# Substitutions in a minibinder against a GxxExxY protein

A tryptophan on a strand near the C terminus was the most distinctive residue of the target site, sharing that strand with charged and aliphatic side chains. The target was a GxxExxY protein from the PVC group, possibly a single domain of it, and the starting design was a 92-residue minibinder.

Target sequence: MKHEALSRSVIGAAMAVLNELRPGLDEKVYENAMVVELKHRGHQVDQQSRFPVYYRESQVGVLVPDLIVDGVLIADPKVVSVFNDNHVAQMVGYLAISQLEVALLLNFKHAKLEWKRIVR

Starting binder sequence: LYYYYLSQLLSLLDRLLREFPDDDNAREFVEDILEYLRRLSSRDVEVLKNLIEFVEAVLRAKRAAARGRGERREFYFGVDEDGNPYMIETSQ

Folding the sequences together gives this model.
Amino acid sequence: MKHEALSRSVIGAAMAVLNELRPGLDEKVYENAMVVELKHRGHQVDQQSRFPVYYRESQVGVLVPDLIVDGVLIADPKVVSVFNDNHVAQMVGYLAISQLEVALLLNFKHAKLEWKRIVR
Amino acid sequence: LYYYYLSQLLSLLDRLLREFPDDDNAREFVEDILEYLRRLSSRDVEVLKNLIEFVEAVLRAKRAAARGRGERREFYFGVDEDGNPYMIETSQ
């Protein structure tokens, strides 16, 4: 599957962040910690990148993924009890608009990292 | 050229269903692909090529999971409203 080695590195980074900070913090804290950890591992990280959304050549919105790793992988930190269909649908939409192929949902709510990898 | 790729795609979908007959998600995925193709107004070879490539990847993933021991990965395969296939891999 596409970008498996990168996916493993990003999941590993998320596990390291969760193990160090533990559950119970705000989502933004984990997002910011992910940037620090991913850069420490040698990755390029773009935080809050903006992708314009067009309809008939008019810009009707902007898509703002939390993290893009090495220009190819969207990482979306979450603090939720469980992932739901809306989380997945958002990532599918992000991939469609950004033309990227892999997204990772990363849940920092619990002691063990939960993740979903969406490939398009 | 269109019908050549359509024949290849249908063969792959049939193989997916035959190899994994009890997989409700595989059946739903195949039905969604066929419904999408039925609704298309144009015969687009690139749509077929993309679908073939994705279904081949699905087959590889499911065959690997069927042979795996100790490490279990859950996969879900879907088709969005625009007919684009996607896969979701979930942690244990």

All structures and effects were computed, with each outcome drawn from a comparison of predicted interfaces rather than from measurement.

Initially, the binder's second strand paired with the target strand through backbone hydrogen bonds to target W115, R117 and V119. Each round was compared with the template, the best design up to that point. Substitutions were always in the binder, and target residues are identified as such.

## Round 1: F to Y at position 54, M to Q at position 87, E to Q at position 89

F54, in the third helix, grazed target V119. On the second strand, M87 packed against target M1 and V119, while E89 lay against target W115 and formed a salt bridge with target R117. Predicted affinity fell sharply, and no reliable complex was obtained. Losing the charge pair or making the nonpolar contacts more polar could each have contributed.

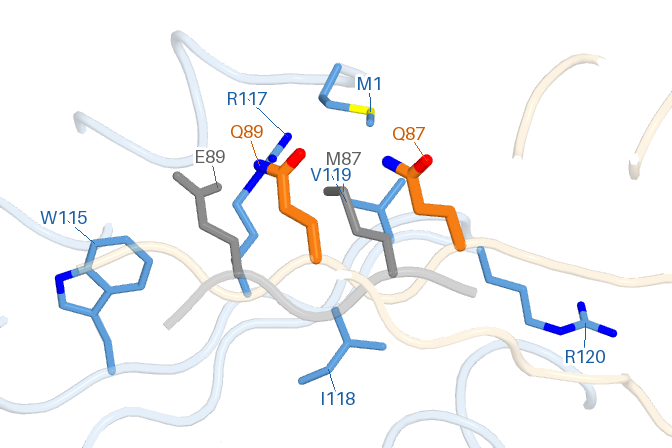
M to Q at position 87 and E to Q at position 89, overlaid on the earlier pose near target M1, W115, R117 and V119 (old side chains gray, new orange, target blue). Throughout, dashed lines are the polar contacts of just the one model drawn; the text counts only contacts that most of the models share.

## Round 2: R to Q at position 15

R15, in the first helix, had no persistent target contact. The substitution was predicted to be neutral. Q15 also stayed clear of the interface, and a new hydrogen bond between the backbone at Q92 and target K112 brought no evident benefit.

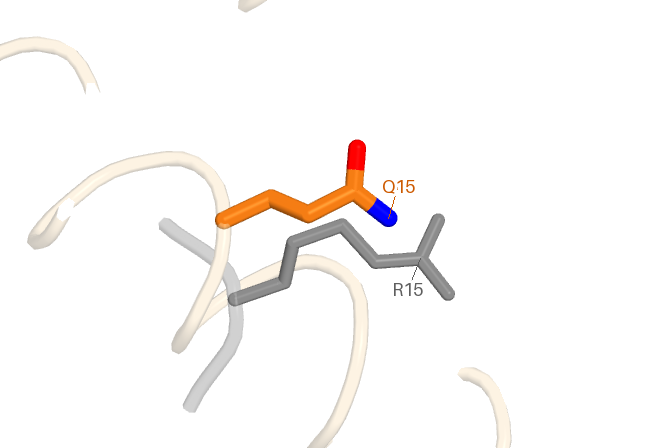
R to Q at position 15, with no target residue nearby.

## Round 3: F to G at position 54, E to N at position 89

F54 lightly touched target V119, and E89 engaged target W115 and R117. The variant was a much poorer predicted binder, without a dependable pose. Asparagine is shorter than glutamate and uncharged, and glycine may have destabilized the helix; their effects could not be separated.

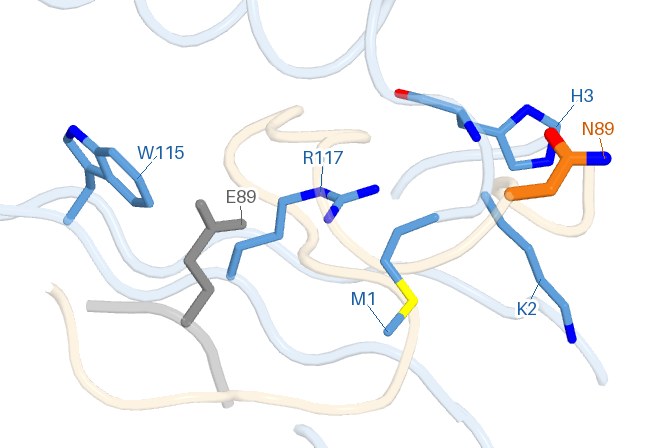
E to N at position 89, overlaid on the earlier pose near target W115 and R117.

## Round 4: R to T at position 73

R73 occupied a loop and made no steady contact with the target. Predicted affinity rose, and the variant became the template. T73 packed against target W115, and the bond between Q92 and target K112 appeared again. The compact, branched side chain probably suited the indole ring better than a long, charged one.

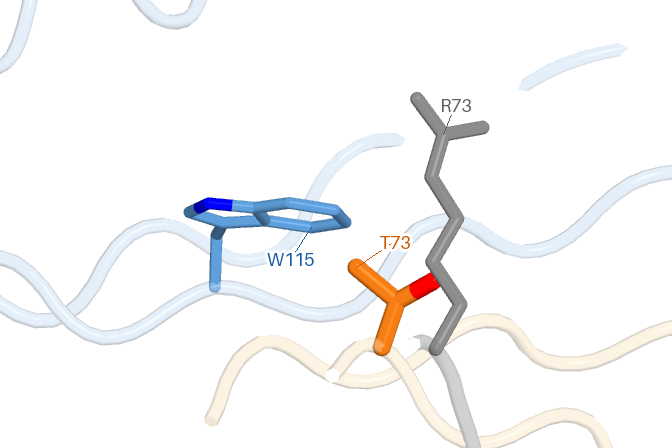
R to T at position 73, beside target W115.

## Round 5: T to S at position 90

T90, on the second strand, both packed against and hydrogen-bonded to target K116. Predicted affinity was essentially unchanged, and the template was kept. S90 preserved the hydrogen bond but not the packing, and Q92 lost its bond to target K112. Threonine's methyl group therefore seemed dispensable.

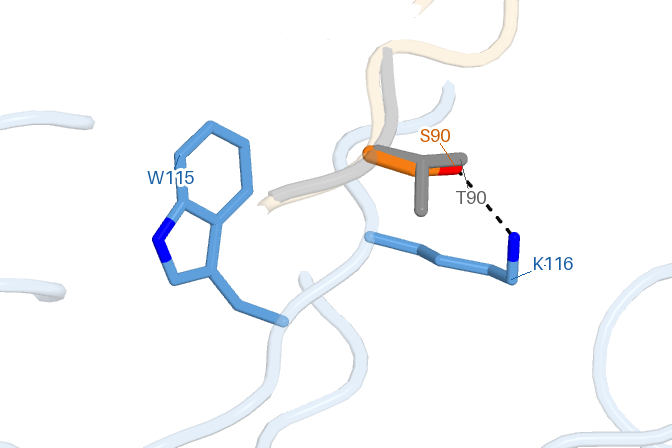
T to S at position 90, near target W115 and K116.

## Round 6: P to G at position 21, R to K at position 60

Neither P21, in a loop, nor R60, in the third helix, touched the target consistently. Together the substitutions were predicted to be neutral. Their replacements also lacked stable contacts, which likely explained the tolerance.

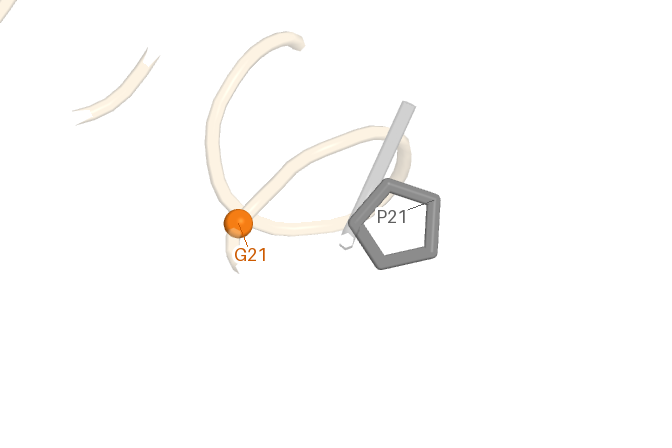
P to G at position 21, with no target residue close enough to draw.

## Round 7: Y to R at position 86, E to D at position 89, S to D at position 91

Y86, on the second strand, rested against target R120, and E89 was paired with target R117. S91, just beyond the strand, packed on target W115 and hydrogen-bonded to its backbone. The combination was predicted to be strongly deleterious, leaving the binder's placement uncertain. Possible causes included repulsion between R86 and target R120, the shorter reach of D89, and a charge placed against the tryptophan.

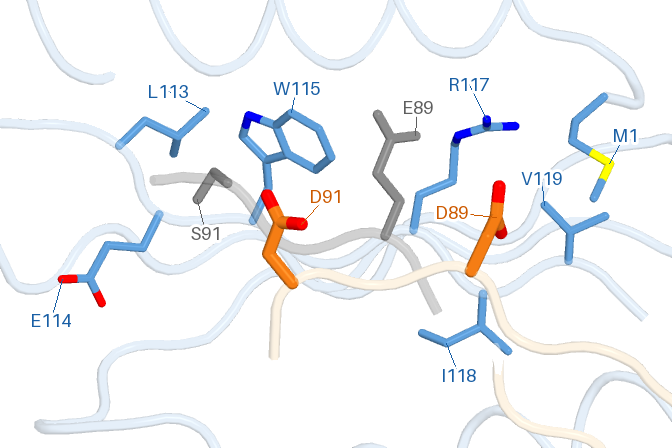
E to D at position 89 and S to D at position 91, overlaid on the earlier pose near target W115 and R117.

## Round 8: I to Q at position 88, Q to E at position 92

I88, on the second strand, packed against target V88, K116 and I118, and the terminal Q92 bonded to target K112. Predicted affinity dropped steeply, and no trustworthy pose emerged. A polar amide on a largely nonpolar patch was a plausible cause, although E92 could not be excluded.

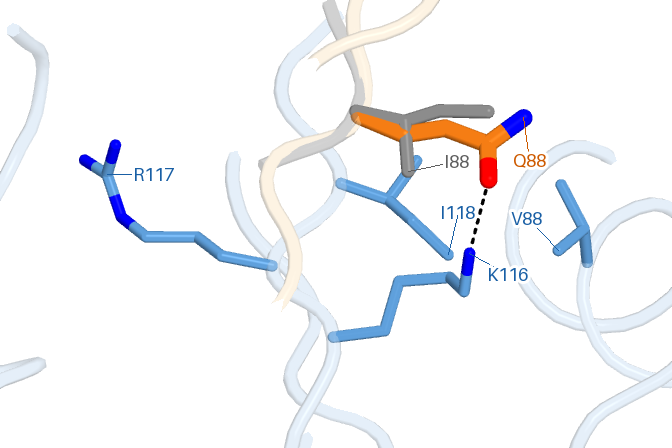
I to Q at position 88, with target V88, K116 and I118.

## Round 9: S to W at position 91

S91 sat against target W115, hydrogen-bonded to its main chain. Tryptophan made a far poorer predicted binder, which could not be placed with confidence. The large ring probably crowded the end of the strand pairing, and it lacked serine's hydroxyl.

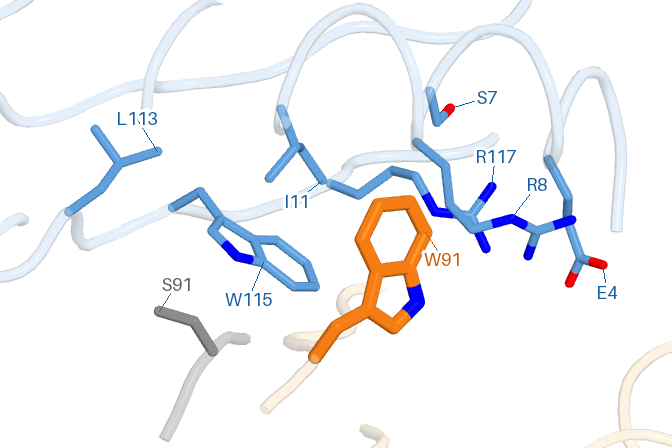
S to W at position 91, overlaid on the earlier pose near target I11, L113 and W115.

## Round 10: D to E at position 80, S to G at position 91

D80, on the first strand, formed a salt bridge with target R120, while S91 engaged target W115. Predicted affinity fell. E80 kept the bridge and added packing on target V92 and R120, and Q92 traded its hydrogen bond for packing on target K112 and E114. G91 retained only the backbone-to-backbone bond with target W115, so the missing serine side chain was the likelier cause.

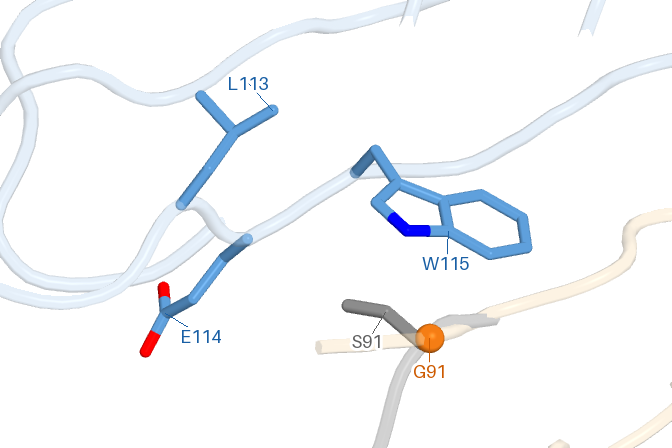
S to G at position 91, near target L113, E114 and W115.

## Round 11: E to G at position 89

E89 packed on target W115 and held target R117 through both backbone and side chain. This substitution alone was predicted to be severely deleterious, and the complex was no longer well defined. Glycine removed the charge and packing and may have loosened the strand, consistent with the earlier variants that lacked this glutamate.

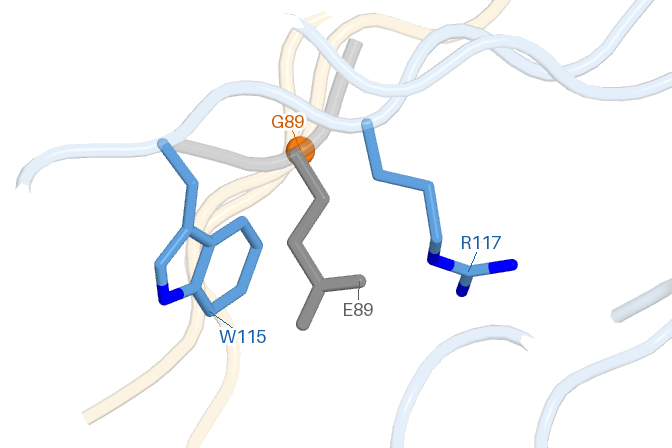
E to G at position 89, overlaid on the earlier pose beside target W115 and R117.

## Round 12: D to S at position 44

The loop residue D44 had no lasting target contact. The variant was a comparable predicted binder. S44 likewise made none, suggesting that this charge mattered little.

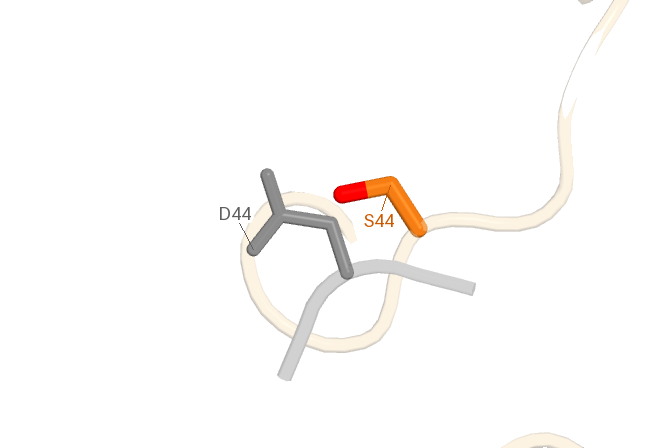
D to S at position 44, with no target residue nearby.

## Round 13: E to D at position 53, G to A at position 70, I to V at position 88

E53, in the third helix, and G70, in a loop, lacked steady contacts, whereas I88 touched target V88, K116 and I118. Predicted affinity rose markedly, and all three substitutions entered the template.

D53 and A70 remained off the interface, and binder V88 packed only on target K116 and I118. F54 now packed on target V119, E89 added packing on target R117, and R60 formed a salt bridge with target E4. D80 and N84 lost their contacts with target R120, and M87 its packing on target V119. The smaller valine may have let the strands settle differently, but its contribution was not isolated.

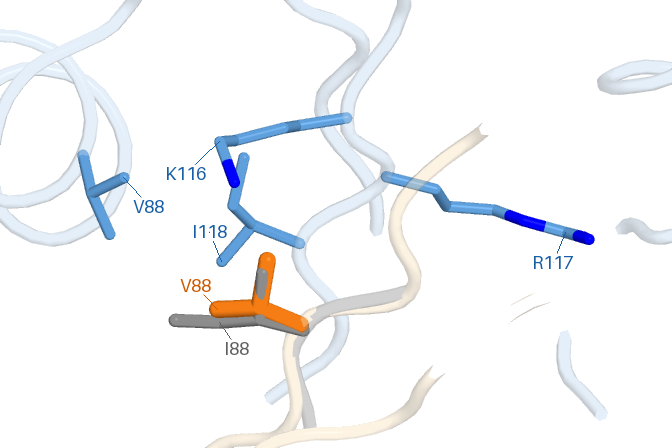
I to V at position 88, with target V88, K116 and I118.

## Round 14: M to P at position 87, E to Y at position 89

M87 packed on target M1 and made a backbone bond to target V119, while E89 engaged target W115 and R117. The result was a much poorer predicted binder with no credible pose. Proline lacks the amide hydrogen used in strand pairing, and tyrosine cannot form the salt bridge; either might have sufficed.

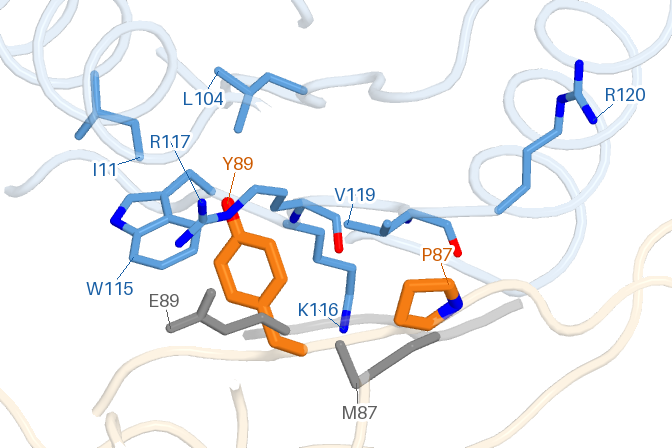
M to P at position 87 and E to Y at position 89, overlaid on the earlier pose near target W115, R117 and V119.

## Round 15: R to N at position 60, Y to V at position 86, Q to W at position 92

R60 was paired with target E4, Y86 packed on target V92 and R120, and Q92 brushed target K112. The set was predicted to be deleterious. N60 lost the salt bridge, and V86 kept only the contact with target V92. These losses apparently outweighed a backbone hydrogen bond between W92 and target K112.

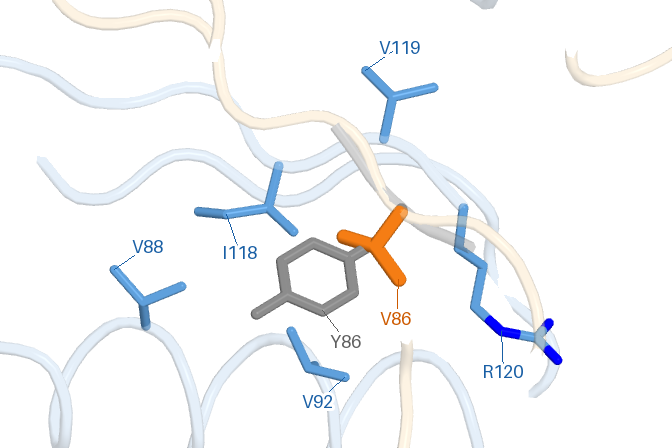
Y to V at position 86, near target V92 and R120.

## Round 16: R to E at position 60, T to S at position 73, V to I at position 88

R60 bridged to target E4, T73 lay against target W115, and binder V88 touched target K116 and I118. Predicted affinity fell substantially. E60 made no stable contact, S73 only skimmed the tryptophan, and E89 stopped packing on target R117. I88 regained target V88 and M87 regained packing on target V119, so restored contacts did not ensure improvement. Charge reversal near target E4 may have contributed, but no single cause was established.

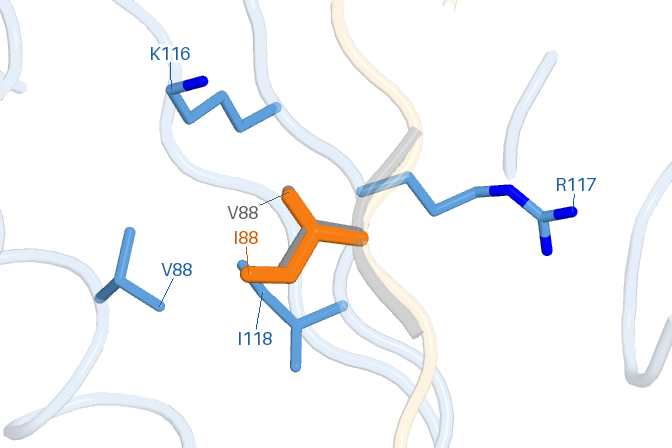
V to I at position 88, with target V88, K116 and I118.

## Round 17: E to R at position 31, A to G at position 57

E31, in the second helix, had no regular target contact, and A57, in the third, packed on target M1. The variant was a better predicted binder and became the template. R31 stayed off the interface, and G57 only grazed target M1 and E4. However, N50 gained a hydrogen bond to target K2, F75 packed on target M1, and D80 recovered its bridge to target R120. Removing the methyl group may have made room for the target's N terminus, although R31 could also have contributed.

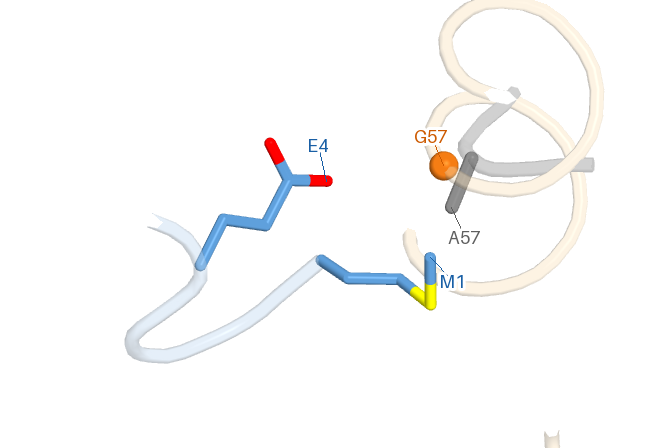
A to G at position 57, beside target M1 and E4.

## Round 18: Y to F at position 86

Y86 packed against target V92 and R120. Removing its hydroxyl was predicted to be highly deleterious, and the binding mode became uncertain. The contacts did not explain this: the hydroxyl had no identified hydrogen bond to the target, and the earlier variant containing V86 had kept a pose.

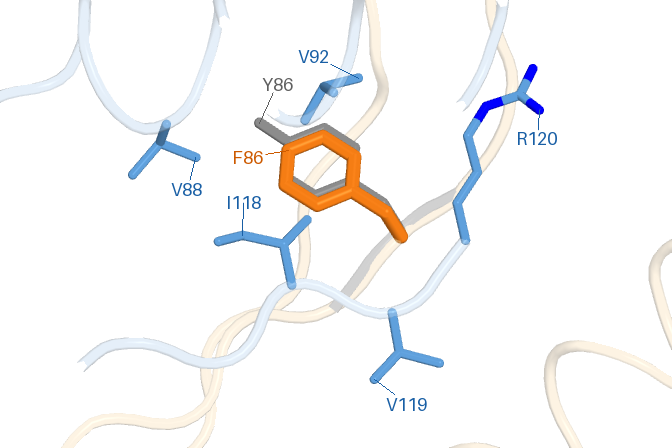
Y to F at position 86, overlaid on the earlier pose near target V92 and R120.

## Round 19: R to E at position 43, R to K at position 60, T to S at position 73

R43, in a loop, made no persistent contact, while R60 paired with target E4 and T73 packed on target W115. Predicted affinity declined sharply. E43 remained out of contact, K60 did not keep the salt bridge, S73 scarcely reached the tryptophan, and F75 left target M1. Lysine had been tolerated in round 6, but before the bridge existed. Losses at positions 60 and 73 plausibly combined, as in round 16.

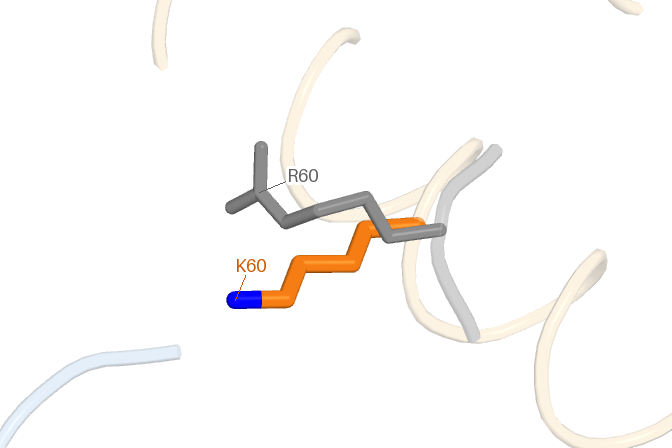
R to K at position 60, with the old binder overlaid on the new pose and no target residue close enough to draw.

## The resulting design

The round 17 variant was the best overall, a far better predicted binder than the starting design, with a confidently modelled interface. It carried the substitutions from rounds 4, 13 and 17, giving R31, D53, G57, A70, T73 and V88.

Final binder sequence: LYYYYLSQLLSLLDRLLREFPDDDNAREFVRDILEYLRRLSSRDVEVLKNLIDFVEGVLRAKRAAARGRAERTEFYFGVDEDGNPYMVETSQ

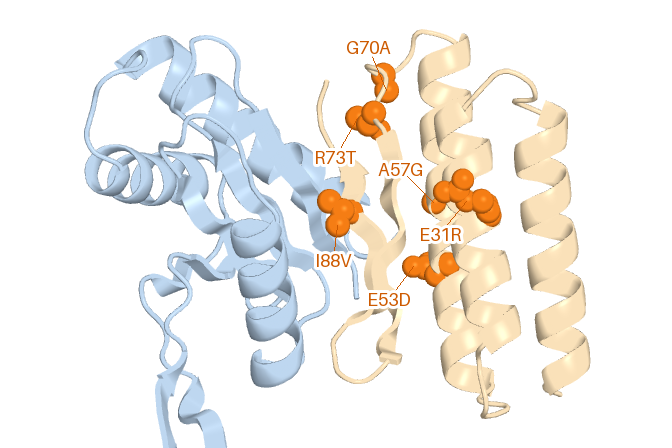
The final complex, with the target pale blue, the binder pale orange and side chains that differ from the start as orange spheres.

## What the predictions favored at this site

The predictions favored a binder strand paired with target W115 through V119, with binder positions 86 to 91 carrying the interface. Position 86 favored tyrosine, for reasons that remained unclear. Methionine at 87 covered target M1 and V119, and valine at 88 suited target K116 and I118, although neither was tested alone. Position 89 called for glutamate opposite target R117. Threonine or serine at 90 could bond to target K116, and serine at 91 fitted against target W115.

Around this strand, the models favored T73 on target W115 and R60 opposite target E4. They were supported by D80 against target R120, and by N50, F54 and F75 against target K2, V119 and M1, respectively. Positions 15, 21 and 44 tolerated the substitutions tried.

The predictions argued most directly against glycine at 89, tryptophan at 91 and phenylalanine at 86. Combined substitutions also cautioned against any other replacement of E89, glutamine or proline at 87, a polar residue at 88, serine at 73, and replacing R60 once its salt bridge had formed.